Client: The target is a DUF192 domain-containing protein from Thermanaerothrix, and the binder is an antibody Fv. Where do they meet?

Target sequence: MPLGIIQNLTRPLEIPLRVRVCSSYWERLRGLMFHPRLAPYEGILLVEPEEGRFQAAIHMLFMRFDIAVVWINRAGRVVDVRHARPWKGIYMPQQPASYILEIHPIHLSHFRVSDEVEITIL

Starting design: VH: EVQLQQPGPVLVKPGPSVKISCKASGFDIHKHPLHWVKQSHGKSLEWIGLVLPLVKILYYNQQFKGKATLTVDTSSSTAYMDLNSLTSEDSAVYYCTRLMNGRGKEPVWGTGTTVTVSS VL: QIVLTQSPALMAASPGEKVTITCSVSSSQIGNEEHWYQQKSETSPKPWIYGASNTASGVPVRFSGSGSGTSYSLTISSMEAEDAATYYCQQGVQAPYTFGGGTKLEIK

Consultant: The site includes target I5, Q7 and P16, the C-terminal stretch from E118 to L122, and a patch around R74 and Y99. All structures and binding outcomes here are computed predictions, not assay measurements. I mark binder residues HC or LC for heavy or light chain, numbering sequentially along each. Every candidate is compared with the template, the best design so far.

Client: What is the expected affinity change for LC A95L?

Consultant: A decrease. LC A95 rests against target L122, and with leucine no reliable binding arrangement emerges. The larger side chain may not fit.

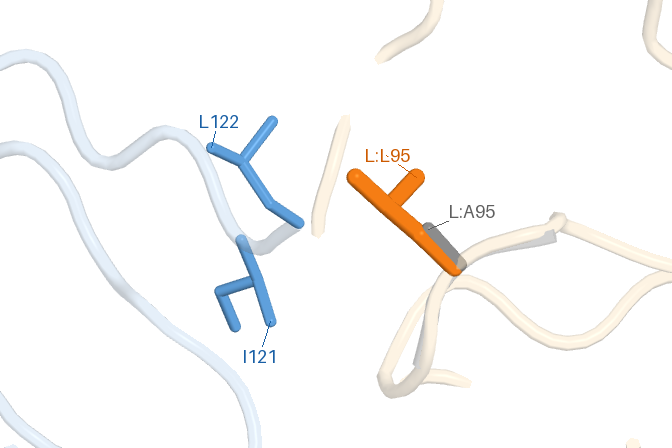
LC A95L overlaid on the template pose near target I121 and L122, with the old side chain gray, the new orange and the target blue. Dashes in these pictures mark polar contacts in a single prediction; the text goes by what most predictions agree on, which may be fewer bonds.

Client: How does HC Y59M/R98N/R103E change affinity?

Consultant: Probably lowers it. In the template, HC Y59 meets target L122, HC R98 grazes target E118, and HC R103 forms a salt bridge with E118. The candidate's placement is uncertain. Losing positive charge near that glutamate could matter, but no single change can be blamed.

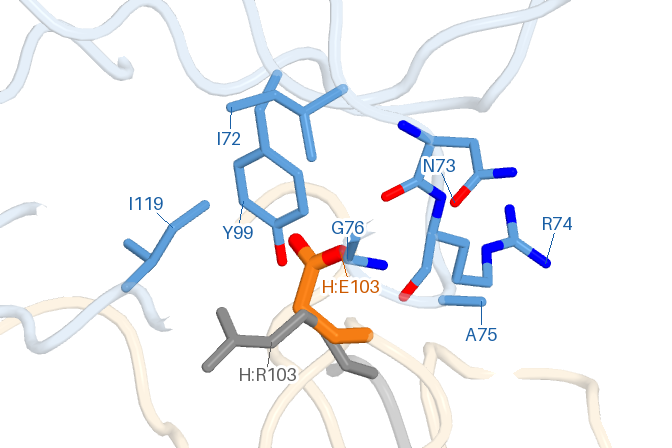
HC R103E overlaid on the template pose near target R74, A75, G76 and I119.

Client: Would LC A95S hurt the binder's grip?

Consultant: No, it is predicted to improve it, and this becomes the template. Serine only brushes target L122, where alanine packed, and HC Y59 loses its contact with L122. A small polar group may suit the target's chain end, though the contacts don't explain the gain.

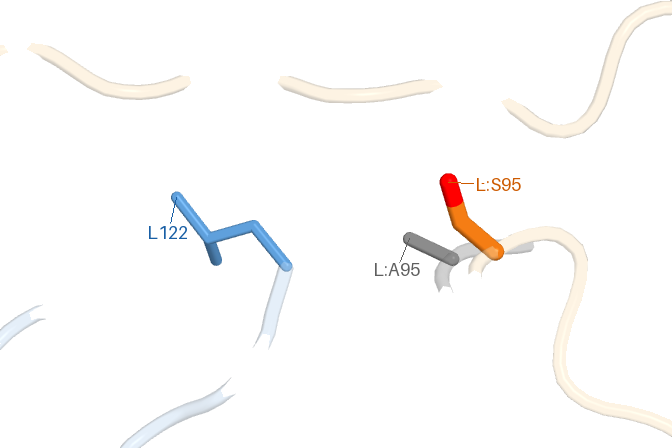
LC A95S beside target L122.

Client: What should HC V55Y/G102L do to affinity?

Consultant: An increase is predicted, so both carry forward. HC V55 touched target P16 and made a backbone hydrogen bond to R18. Tyrosine spreads across target I5, Q7, I15 and P16 and hydrogen-bonds to the L13 backbone. HC L102 leans on target R74, whereas glycine made only glancing contacts. The binder shifts, giving up polar links from HC H32 and HC R98 to target E118. The ring plausibly suits this largely hydrophobic patch, but either change could contribute.

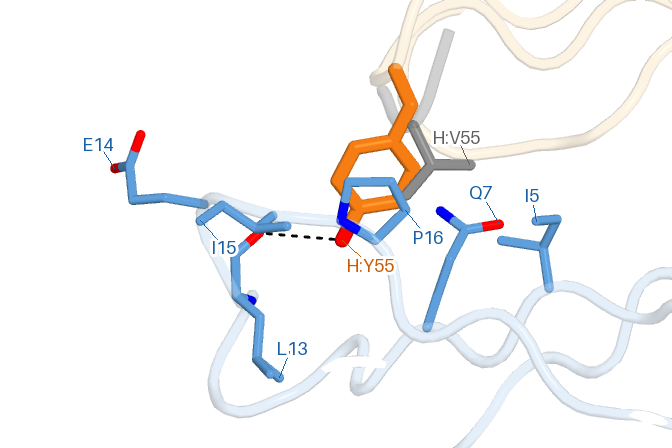
HC V55Y near target I5, Q7, L13, I15 and P16, with the old binder overlaid on the new pose.

Client: How does LC G51E affect binding?

Consultant: It is predicted to weaken it. Glycine hardly reaches target R74, while glutamate packs against it and forms a salt bridge. Other contacts appear too, but HC L50 loses target T120 and HC L52 loses target I5. The new charge pair may not repay that lost packing.

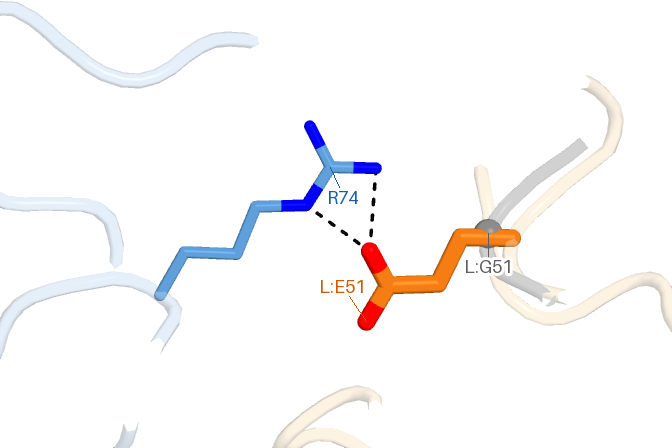
LC G51E beside target R74.

Client: Would HC Y55I loosen the grip?

Consultant: Yes, predicted binding is far weaker. Isoleucine keeps only target P16, losing I5, Q7, I15 and the hydrogen bond to L13. Hydrophobicity alone apparently cannot replace tyrosine's reach and hydroxyl.

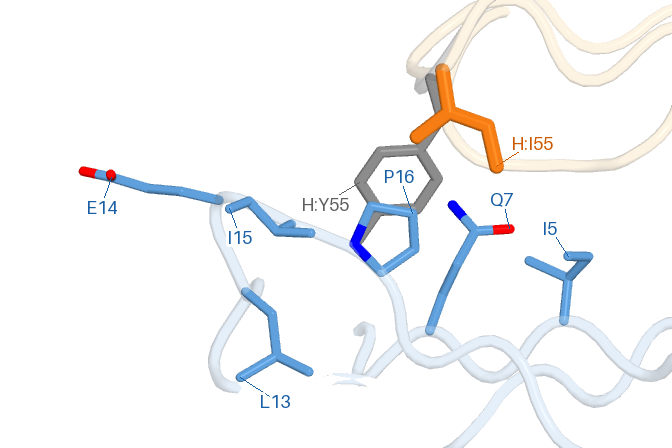
HC Y55I near target I5, Q7, L13, I15 and P16.

Client: What is the expected affinity change for HC L52W/Y55F?

Consultant: A large decrease. HC L52 and HC Y55 both sit against target I5 and Q7, and the candidate has no dependable pose. Tryptophan may crowd that shared patch, and phenylalanine lacks the hydroxyl, but their effects can't be separated.

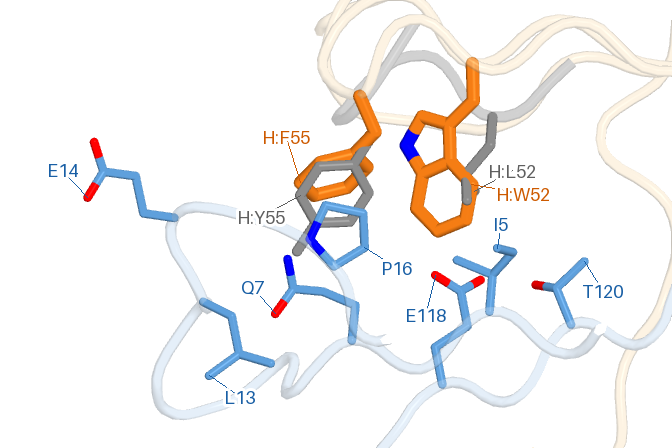
HC L52W/Y55F near target I5, Q7, L13, P16 and T120.

Client: How does HC Y55R change affinity?

Consultant: The prediction is that it falls. Arginine hydrogen-bonds to the backbone of target L13 and E14 and keeps P16, but gives up I5, Q7 and I15. HC I57 also loses target I5. Those backbone bonds may be why it costs less than isoleucine.

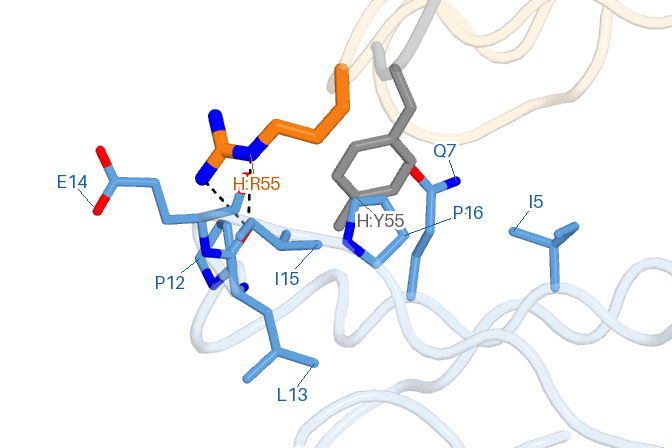
HC Y55R near target I5, Q7, L13, E14 and P16.

Client: Would HC L52P/Y55R hurt binding?

Consultant: Yes, it is expected to weaken it greatly. The template's packing on target I5 and Q7 gives way to an uncertain arrangement. This fares worse than arginine alone, suggesting that proline adds a cost, perhaps by distorting CDR-H2.

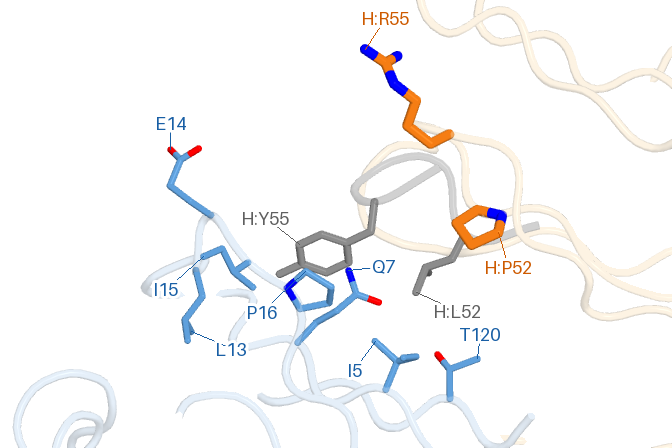
HC L52P/Y55R overlaid on the template pose near target I5, Q7, P16 and T120.

Client: What should HC H32Y/L52I/M100R do to affinity?

Consultant: An increase is predicted, making this the template. HC Y32 reaches target L9, where histidine had no stable contact. HC I52 keeps target I5 and trades Q7 for T120, while HC R100, like methionine, has no steady partner. HC L102 gains target I119 and I121, although HC R103 loses its salt bridge to target E118. Broader hydrophobic packing may explain the gain, which belongs to the set as a whole.

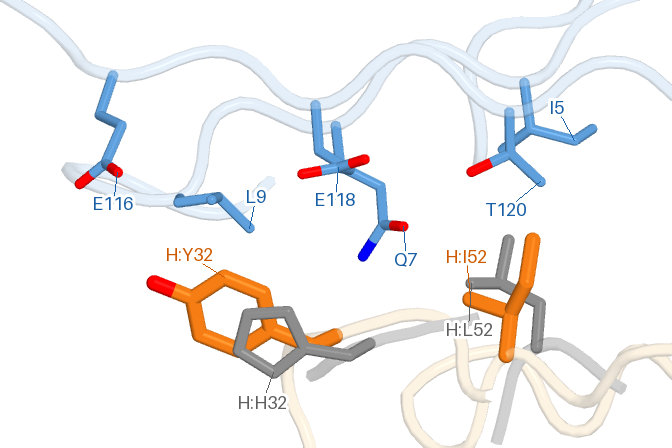
HC H32Y/L52I near target I5, Q7, L9 and T120.

Client: How does HC I52T/R103N/K105N affect binding?

Consultant: Predicted binding weakens. HC T52 loses target I5 and only skims T120. HC N103 exchanges arginine's contacts with target E48, P49, R74 and Y99 for G76 and the V117 backbone. HC N105 loses lysine's salt bridge to target E116. The shorter side chains seem to surrender more than they recover.

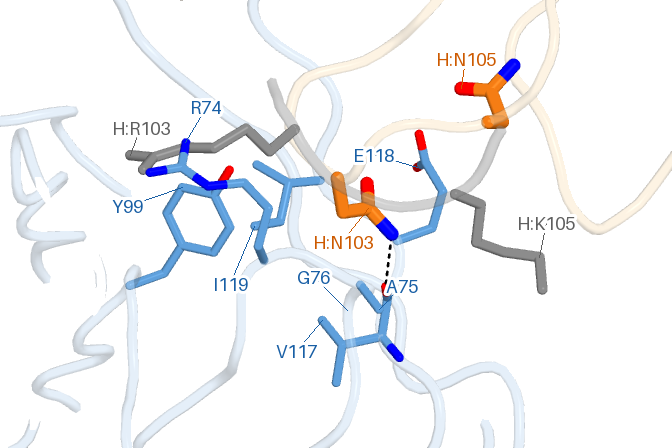
HC R103N/K105N near target R74, G76, Y99 and V117.

Client: Would HC I52V/LC Y50F loosen the grip?

Consultant: Yes, sharply, according to the prediction. HC I52 packs against target I5 and T120, while the framework residue LC Y50 just grazes target R74. The candidate cannot be placed reliably, so it is unclear whether the missing carbon, the missing hydroxyl or both matter.

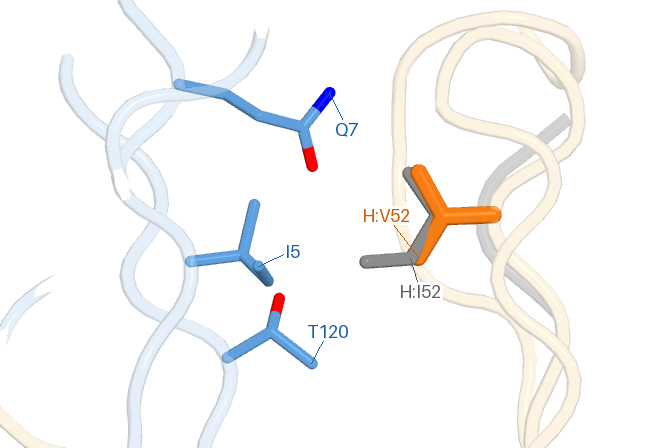
HC I52V overlaid on the template pose near target I5, Q7 and T120.

Client: What is the expected affinity change for HC P33Q?

Consultant: A large decrease. Proline lies against target E118 and T120. Glutamine hydrogen-bonds to both, but HC Y32 loses target L9, and HC R103 loses packing and a backbone hydrogen bond with target Y99. Proline's compact, rigid ring may hold CDR-H1 in a shape that supports those contacts.

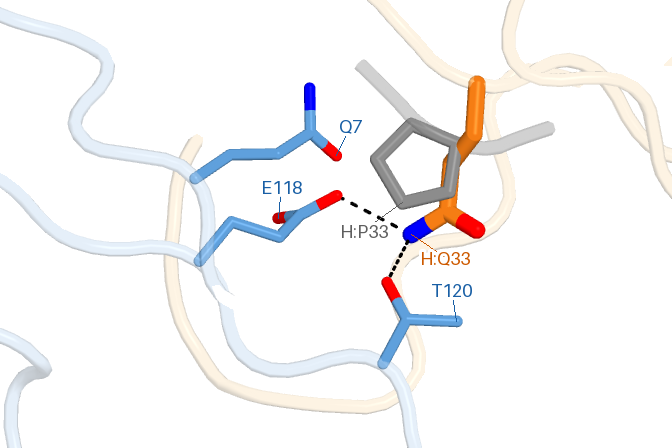
HC P33Q near target Q7, E118 and T120.

Client: How does HC Y59I/LC S95T change affinity?

Consultant: It is expected to lower it. HC I59 still meets target L122, and LC T95 turns serine's light touch on L122 into packing and a hydrogen bond to its backbone. However, HC L50 loses that same leucine. The pair may disturb how the target's end is seated, though the contacts leave this open.

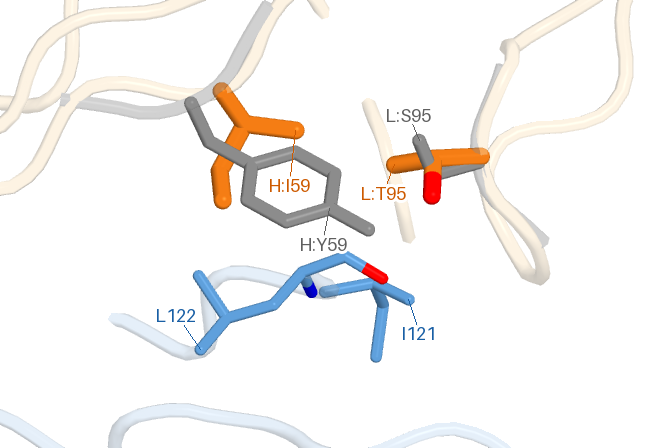
HC Y59I/LC S95T near target I121 and L122.

Client: Would HC L99F hurt the grip?

Consultant: No, predicted binding improves, and the change is kept. Neither side chain steadily touches the target. Yet HC R100 gains a salt bridge with target E118 and HC N101 packs against target I119, while HC L102, HC R103 and HC K105 each shed a contact. The effect is probably indirect, through the shape of CDR-H3.

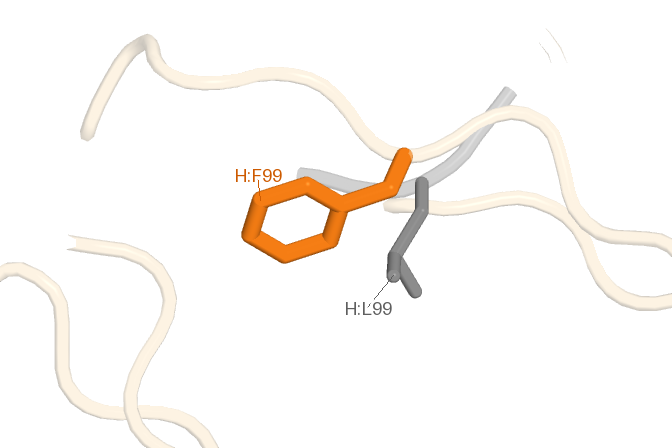
HC L99F, with no target residue close enough to be drawn.

Client: Which design comes out best?

Consultant: The one carrying HC H32Y/L52I/V55Y/L99F/M100R/G102L and LC A95S. It is predicted to bind far better than the start, with a confidently modelled interface.

Final design: VH: EVQLQQPGPVLVKPGPSVKISCKASGFDIHKYPLHWVKQSHGKSLEWIGLVIPLYKILYYNQQFKGKATLTVDTSSSTAYMDLNSLTSEDSAVYYCTRFRNLRGKEPVWGTGTTVTVSS VL: QIVLTQSPALMAASPGEKVTITCSVSSSQIGNEEHWYQQKSETSPKPWIYGASNTASGVPVRFSGSGSGTSYSLTISSMEAEDAATYYCQQGVQSPYTFGGGTKLEIK

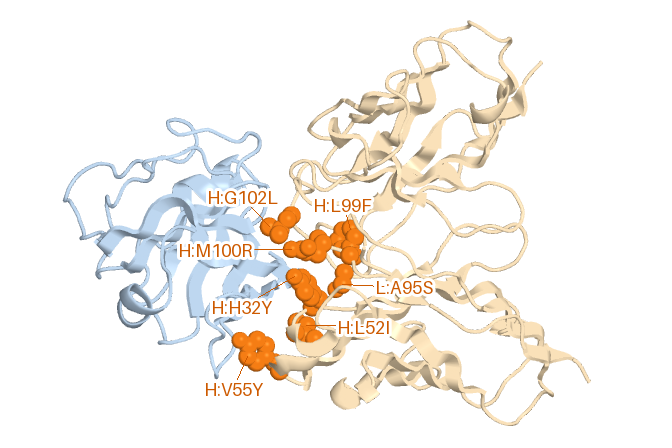
The whole final complex, with the target pale blue, the binder pale orange and side chains that differ from the start as orange spheres.

Client: So what does this target want from a binder?

Consultant: The predictions favor broad hydrophobic packing edged with hydrogen bonds. The clearest case is tyrosine at HC 55, covering target I5, Q7 and P16 while bonding to the L13 backbone. They also favor proline at HC 33 against target E118 and T120, and a small serine at LC 95 beside target L122, which HC L50 and HC Y59 also hold.

HC Y32 on target L9, HC I52 on target I5 and T120, HC L102 on target Y99 and I119, and HC R100 paired with target E118 all fit, though each arrives with other changes. HC R103 supplies hydrogen bonds to target E48 and Y99, and HC F99 seems to support that loop indirectly.

The predictions argue against leucine at LC 95, glutamate at LC 51, glutamine at HC 33, and isoleucine or arginine at HC 55. Combinations that shrink or greatly enlarge HC 52, or replace HC R103, also fare poorly. Judge any new salt bridge or hydrogen bond together with the packing it displaces.